Reshaping a nanobody's interface with an IS110 transposase

The target was a bacterial IS110 family transposase, possibly just one domain of it: MIYVEIDIAKDKHDCYIVTSDGVFISDNLRITNTLEGFNTLHSIISSNCQVASDVRIGLEATGHYGINLENFLRTKGYQLTIFNPLAVASFRKS

The starting design was a 117-residue nanobody: QVQLVESGGGLVQSGDSLRLSCTASGRTISNFIMGWYRQAPGKRRELVADINPEDNPLLADSVKGRFTISRDNTKDTVYLQMNSLKPEDTAVYYCNAESLAEDAEYWGKGTQVTVSS

Predicted starting complex, target first:
Amino acid sequence: MIYVEIDIAKDKHDCYIVTSDGVFISDNLRITNTLEGFNTLHSIISSNCQVASDVRIGLEATGHYGINLENFLRTKGYQLTIFNPLAVASFRKS
Amino acid sequence: QVQLVESGGGLVQSGDSLRLSCTASGRTISNFIMGWYRQAPGKRRELVADINPEDNPLLADSVKGRFTISRDNTKDTVYLQMNSLKPEDTAVYYCNAESLAEDAEYWGKGTQVTVSS
Repeated sequence: MIYVEIDIAKDKHDCYIVTSDGVFISDNLRITNTLEGFNTLHSIISSNCQVASDVRIGLEATGHYGINLENFLRTKGYQLTIFNPLAVASFRKS
Repeated sequence: QVQLVESGGGLVQSGDSLRLSCTASGRTISNFIMGWYRQAPGKRRELVADINPEDNPLLADSVKGRFTISRDNTKDTVYLQMNSLKPEDTAVYYCNAESLAEDAEYWGKGTQVTVSS
């Protein structure tokens, strides 16, 4: 099981990729808000997981800036969830 | 510019196998995520499988254990091996190429796969 936590911003998104036992695969990935950036994230996930349903992706509800990334991830078949900001901050510090 | 040409579709019976091929021209596929999407009538287009430049596949849950994706960069070709086909797999299958080096995406015209019971 792979968890991905994404902080949505206007032009770039910060991504954390962690295993279910708390081991970071990546804690410093920043992607552009473009198809190229989205595919960079997708490719890193694919290097660590072979089935989309074994990946949980959390985004904060941000409306406007995250819609293109959200649509991209849904098209790839990932499970998207809304993460509590306090839980996300806890993962980043560990 | 990349042009994608699919082949290998057809009418088969439940339990049969098919192999789809997609050959790219115009550019090599070495820096592309290559994939197969499918669309049945009245449904949204969905990812079946894709494969990154390092040969790491990602499969949809519905095809895990039955389908395998592979690529041959020397032939600029991606393959979808479809085993144990079910009527639910009936769809138009589209080849897709998405660049990791630029903001670019390409689609084939699609090939029909029909699985009868």

Every complex described here was modeled, so structures and binding outcomes alike are predictions, not measurements. Residues are numbered sequentially along each chain, without an antibody numbering scheme.

The nanobody sat along the target helix running from Leu35 to Ser47. Its CDR3 loop covered the Leu35 end, CDR1 met the middle, and CDR2 hydrogen-bonded to target His42, Ser43 and Ser47 before following the target loop from Gln50 to Ala52. On another helix, target Lys76 was surrounded by the binder's Tyr37, Leu47, Asp50 and Glu98.

At each step, a script made one or two replacements in the best design so far, called the reference.

1. Leu59→Trp in CDR2 came with Ser99→Arg in CDR3. Leu59 made backbone hydrogen bonds with target Gln50 and Ala52, while Ser99 grazed target Glu36 and Asn39. The pair came out far behind in the prediction, with no reliable placement on the target. Either larger side chain could have caused crowding.

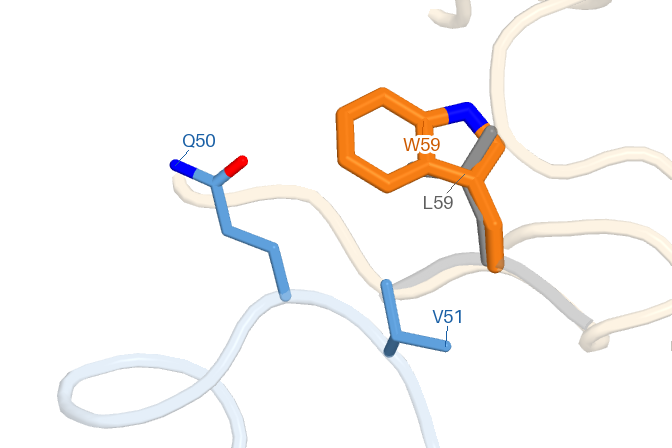
Leu59→Trp, overlaid on the earlier pose, with the old side chain gray, the new one orange, and target Gln50 and Val51 blue. Each close-up shows one of several predicted models, with close polar atoms joined by dashes; a bond that most other predictions lack is treated as absent in the text.

2. Pro53→Ser changed a CDR2 residue that only brushed target Ser43. It was predicted to be very harmful, and the binding position became uncertain. Proline restricts the backbone, so it may have held the neighboring Asn52 in place for hydrogen bonding.

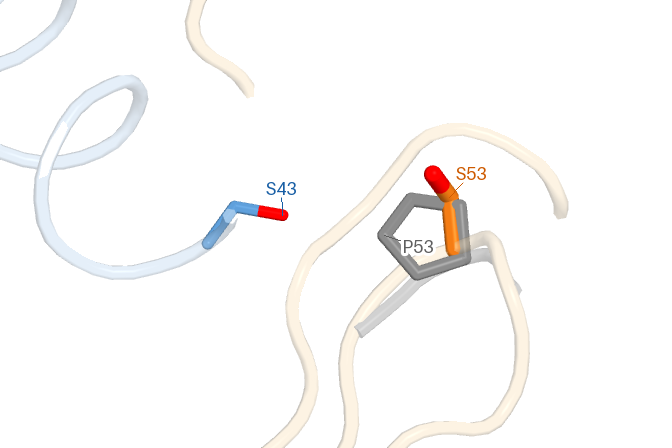
Pro53→Ser near target Ser43, laid onto the earlier pose.

3. Asn56→Thr altered a CDR2 side chain that lay against target Ser47 and hydrogen-bonded to it. The variant scored far below the reference and lacked a dependable pose. Threonine is also polar, but its shorter, branched side chain probably could not reproduce the amide's contact.

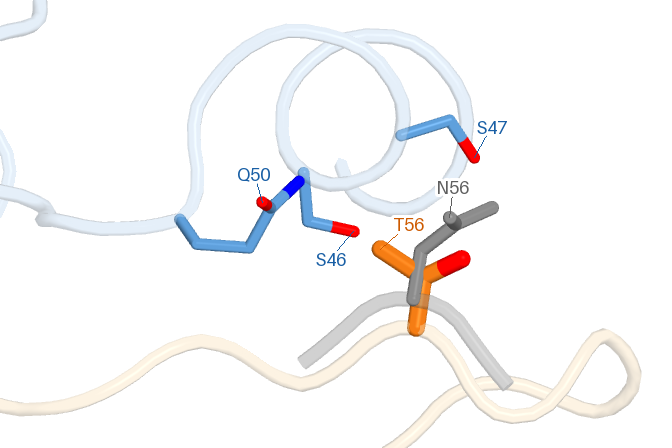
Asn56→Thr beside target Ser46, Ser47 and Gln50.

4. Leu59→Phe put an aromatic ring where the binder's backbone paired with target Gln50 and Ala52. This came out ahead in the prediction and became the reference. Phe59 kept the same backbone bonds and added no contact, so the contacts did not explain the gain.

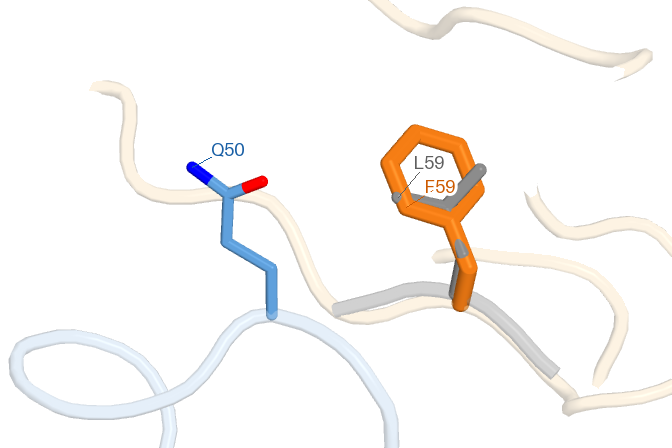
Leu59→Phe next to target Gln50.

5. Ile33→Asp in CDR1 was combined with Leu100→Ile in CDR3. Ile33 rested on target Asn39 and His42, and Leu100 on target Asn39 and Ser43. Together they were expected to reduce affinity sharply, and no convincing complex emerged. Burying a charge at position 33 seemed the likelier problem, though neither replacement was isolated.

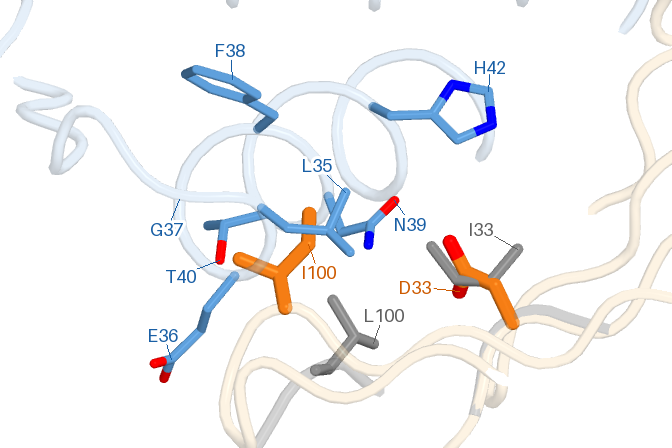
Ile33→Asp and Leu100→Ile on the earlier pose, with target residues including Asn39, Thr40 and His42.

6. Asn56→Ser shortened the side chain bonded to target Ser47, and Phe59→Tyr added a hydroxyl to the residue paired with target Gln50 and Ala52. The design fell far behind in the prediction and could not be placed reliably. Lost reach at position 56 was plausible, but tyrosine may also have contributed.

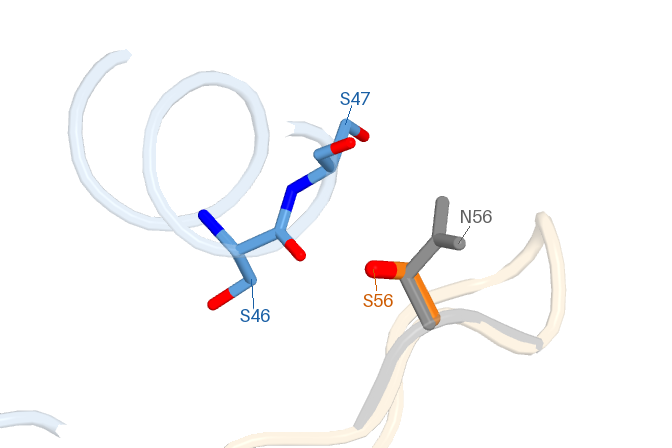
Asn56→Ser by target Ser46 and Ser47, overlaid on the earlier pose.

7. Glu98→Gln and Asp103→Glu both lay in CDR3. Glu98 touched and hydrogen-bonded to target Asn39 and formed a salt bridge with target Lys76; Asp103 bonded to the backbone of target Leu35. The combination was predicted to be highly harmful, leaving the pose unresolved. Both replacements were conservative, yet glutamine cannot form a salt bridge, and the extra carbon at 103 might have misaligned a hydrogen bond.

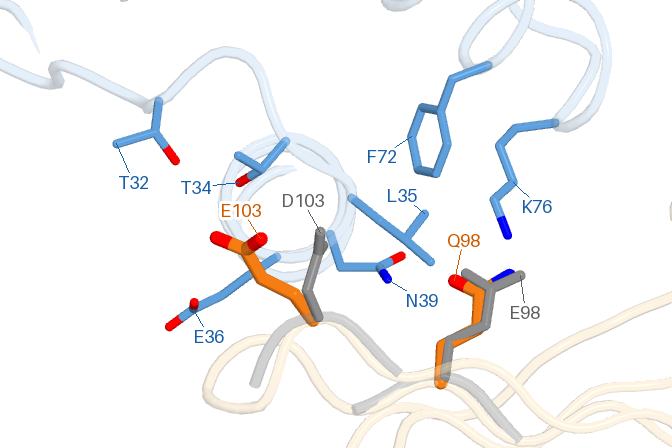
Glu98→Gln and Asp103→Glu on the earlier pose, with target residues including Leu35, Asn39 and Lys76.

8. Ile33→Tyr enlarged the residue against target Asn39 and His42, while Asn52→Leu removed a CDR2 amide bonded to target Ser43 and Ser47. This scored far below the reference, without a trustworthy binding position. Leucine's side chain cannot make those bonds, and tyrosine may have been too bulky; either could account for the result.

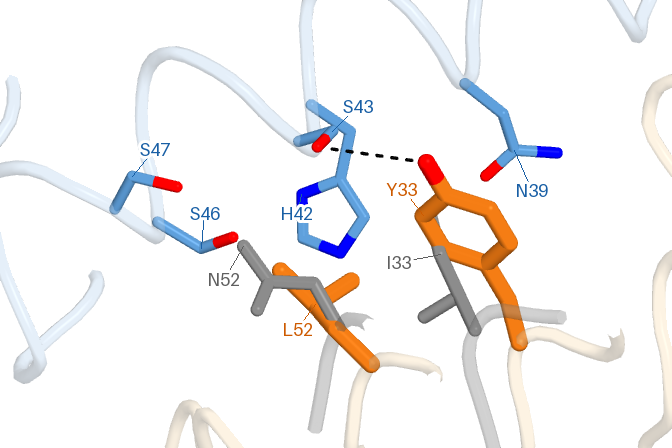
Ile33→Tyr and Asn52→Leu facing target Asn39, His42, Ser43, Ser46 and Ser47.

9. Glu98→Trp exchanged the acid linking target Asn39 and Lys76 for a large aromatic group. It was expected to reduce affinity greatly, and the model found no clear fit. The likely cost was losing the charge pair while forcing a ring into a polar site.

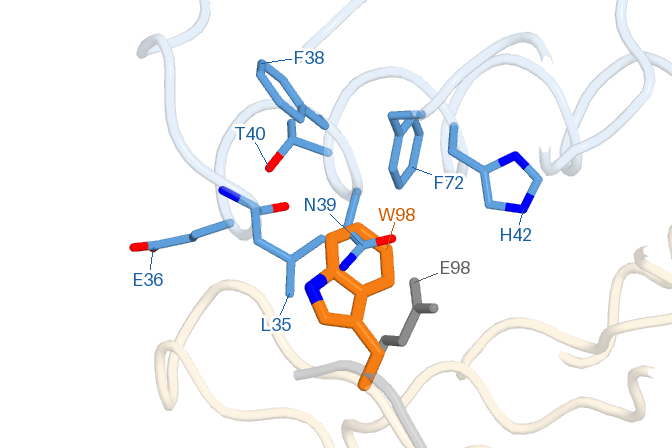
Glu98→Trp on the earlier pose, among target residues including Leu35, Asn39, His42 and Phe72.

10. Asn56→Ser, now alone, trimmed the residue that lay against and bonded to target Ser47. It came out far behind in the prediction. Ser56 only skimmed target Ser46 and Ser47, and the binder's distant Glu105 lost its contact with target Leu35. Together with the threonine result, this suggested that a short hydroxyl side chain could not substitute for the amide.

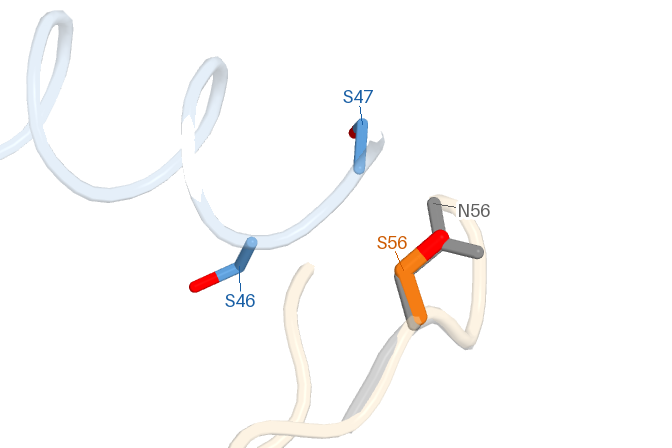
Asn56→Ser alongside target Ser46 and Ser47.

11. Leu100→Glu and Asp103→Tyr moved a negative charge within CDR3. Leu100 had leaned on target Asn39 and Ser43, and Asp103 had bonded to the backbone of target Leu35. The pair was predicted to be helpful, and both joined Phe59 in the reference. Glu100 lay against target Asn39, Thr40 and Ser43 and hydrogen-bonded to Ser43, while Tyr103 rested on Leu35. Matching polar with polar and a ring with leucine apparently outweighed the losses elsewhere: Ile33's packing against target His42, Glu98's against target Asn39, and Asp50's salt bridge to target Lys76.

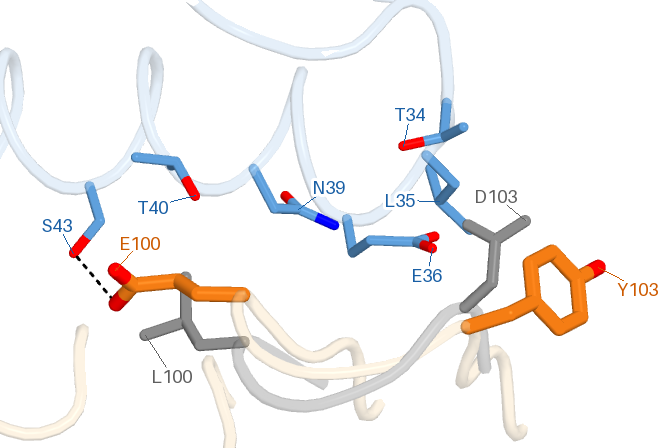
Leu100→Glu and Asp103→Tyr with target residues including Leu35, Asn39, Thr40 and Ser43.

12. Pro57→Glu changed a CDR2 residue in faint contact with target Ser46, Cys49 and Gln50. The variant scored far below the new reference, and its placement was uncertain. As at position 53, proline probably mattered more for loop shape than for direct contact.

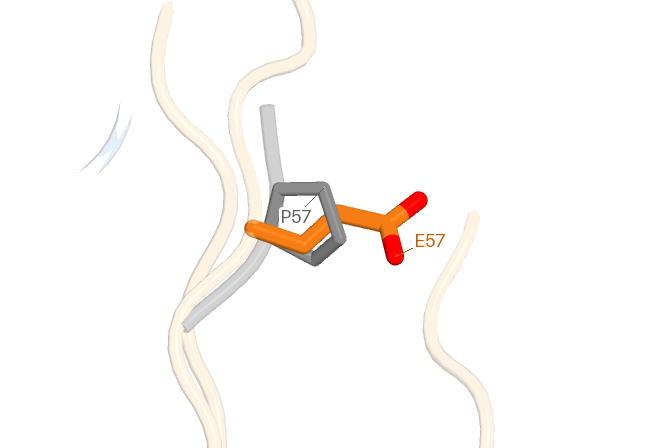
Pro57→Glu on the earlier pose, with no target residue close enough to draw.

13. Ser99→Gly accompanied Tyr103→His. Ser99 lightly touched target Leu35, Glu36 and Asn39, and Tyr103 covered Leu35. These replacements were expected to reduce affinity substantially. Gly99 merely grazed Asn39, and His103 held no steady contact. The binder's Glu100 lost its packing on Asn39 and Thr40 and its bond to Ser43, although Asp50 regained its salt bridge to target Lys76. A more flexible backbone, a smaller ring, or both may have loosened CDR3.

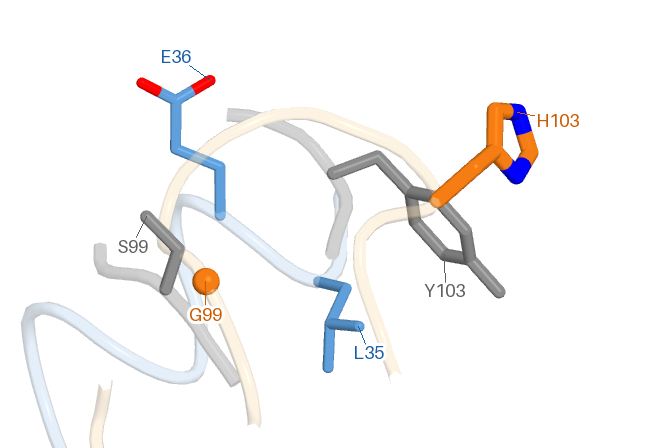
Tyr103→His and Ser99→Gly near target Leu35 and Glu36.

14. Asn52→Asp put a charge on the side chain bonded to target Ser43 and Ser47, and Phe59→Leu restored the original residue opposite target Gln50 and Ala52. The prediction put this far behind, with no settled pose. Leucine had allowed a defined complex at the start, so suspicion fell on aspartate, whose side chain cannot donate a hydrogen bond to Ser43's backbone.

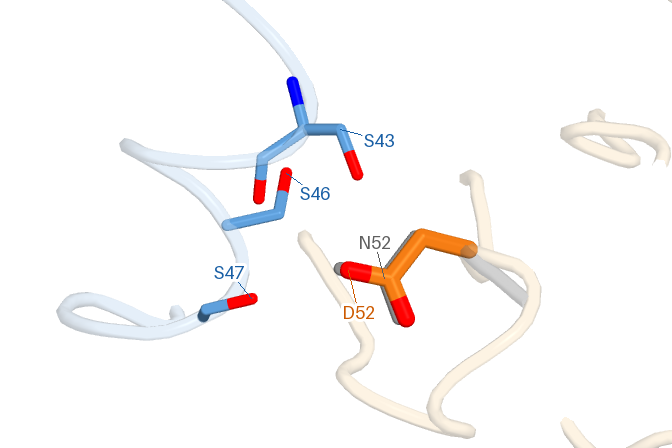
Asn52→Asp on the earlier pose, beside target Ser43, Ser46 and Ser47.

15. Asp50→Leu placed a hydrophobic group where CDR2 touched and hydrogen-bonded to target His42. It was predicted to be severely harmful, and no reliable complex formed in the model. Leucine probably left the histidine without a polar partner.

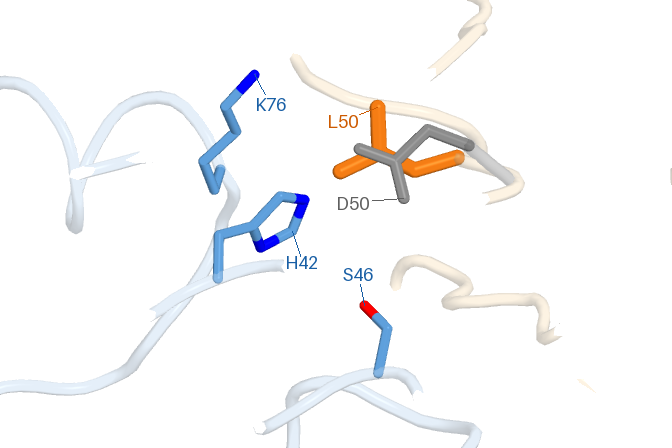
Asp50→Leu on the earlier pose, near target His42, Ser46 and Lys76.

16. Asn52→Asp was paired with Glu102→Trp in CDR3. Asn52 bonded to target Ser43 and Ser47, whereas Glu102 scarcely reached target Glu36. The design scored far below the reference, with its orientation in doubt. This again fitted a need for the amide at 52, though aspartate was never tested alone.

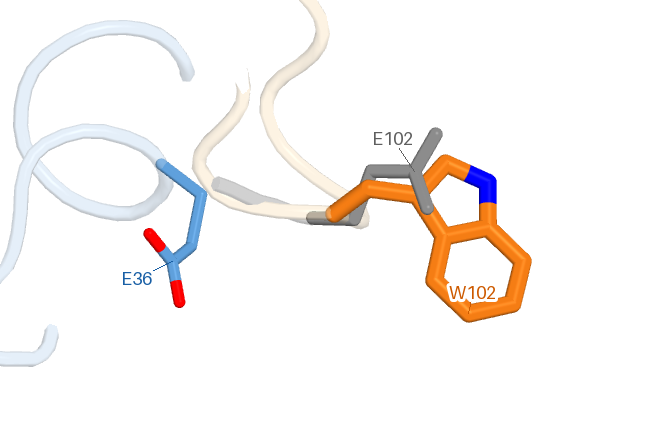
Glu102→Trp near target Glu36, laid onto the earlier pose.

17. Asp50→Ser shortened the partner of target His42, and Glu102→Pro stiffened the backbone at a glancing contact with target Glu36. The two were expected to reduce affinity markedly, and the pose was ill defined. Serine may have fallen short of the histidine, or proline may have distorted CDR3.

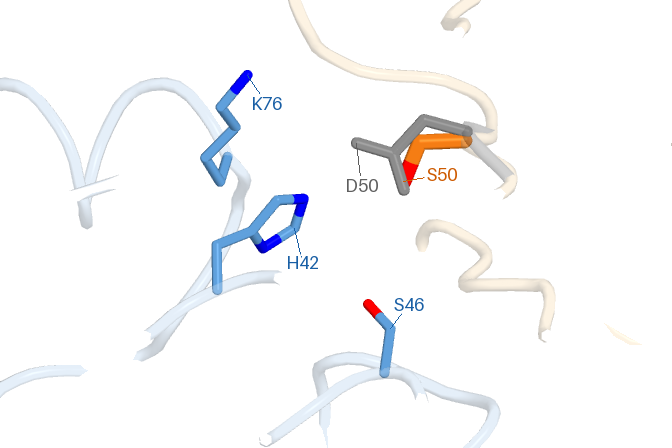
Asp50→Ser with target His42, Ser46 and Lys76, overlaid on the earlier pose.

18. Glu100→Leu, with Tyr103 retained, reverted the residue that spanned target Asn39, Thr40 and Ser43. It came out far behind in the prediction. Leu100 packed only against Asn39, and the return of Asp50's salt bridge to target Lys76 did not compensate. This isolated a contribution from glutamate, probably through its wider contact and its hydrogen bond to Ser43.

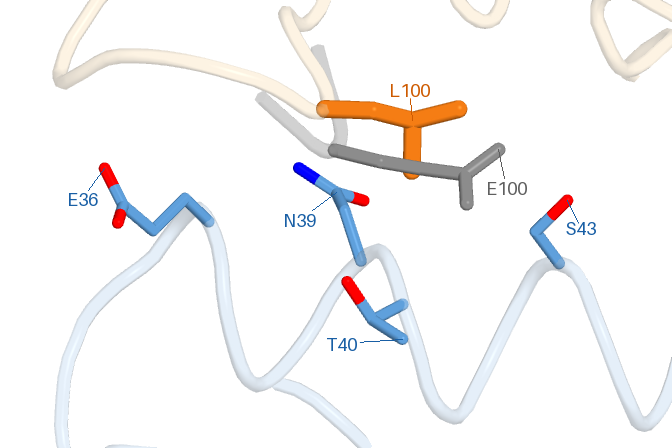
Glu100→Leu opposite target Glu36, Asn39, Thr40 and Ser43.

19. Ile33→Asn made the CDR1 residue resting on target Asn39 polar. The replacement was predicted to be very harmful and gave no dependable placement. Along with the paired aspartate and tyrosine variants, it suggested that this position needed a compact hydrophobic side chain despite its polar neighbors.

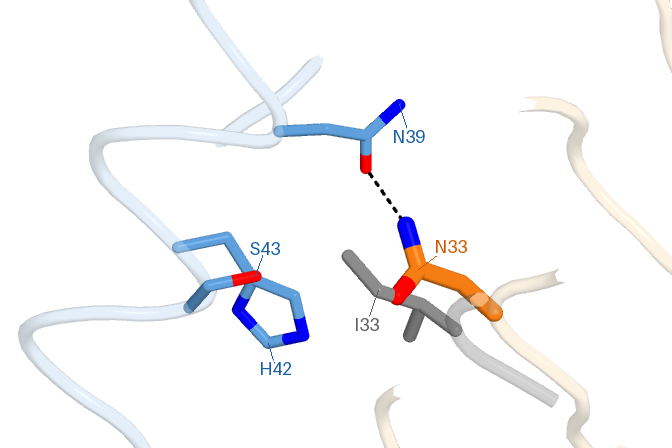
Ile33→Asn beside target Asn39, His42 and Ser43.

The best design was the reference from step 11, carrying Leu59→Phe, Leu100→Glu and Asp103→Tyr. It scored far above the start, and its interface was predicted with confidence.

Final sequence: QVQLVESGGGLVQSGDSLRLSCTASGRTISNFIMGWYRQAPGKRRELVADINPEDNPLFADSVKGRFTISRDNTKDTVYLQMNSLKPEDTAVYYCNAESEAEYAEYWGKGTQVTVSS

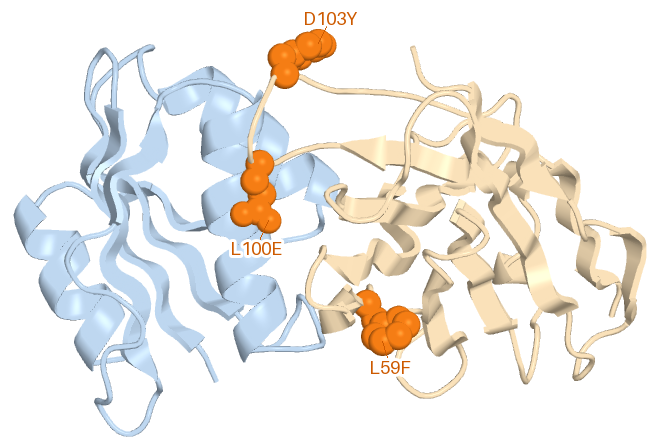
The whole final complex, with the target pale blue, the binder pale orange, and side chains that differ from the start as orange spheres.

Against this target, the predictions favored precisely fitted polar groups along the helix. On the binder, that meant Asp50 for target His42, the amides of Asn52 for target Ser43 and Ser47 and of Asn56 for Ser47, Glu98 between target Asn39 and Lys76, and Glu100 reaching target Ser43.

Nonpolar contacts completed the favored design, with Ile33 against target Asn39 and Tyr103 on target Leu35, although tyrosine's own contribution was never isolated. Position 59 bonded to the target loop through its backbone, and phenylalanine was preferred there over leucine. The binder's Leu58, Asp61 and Lys64 also met that loop, and Tyr37 and Leu47 met target Lys76, but none of these was varied.

The predictions argued against shortening Asn56, putting hydrophobic residues in place of the acids at 50, 98 or 100, making position 33 polar, and, less certainly, removing the amide at 52. They also favored keeping Pro53 and Pro57, which hardly touched the target but probably held CDR2 in the shape its hydrogen bonds required.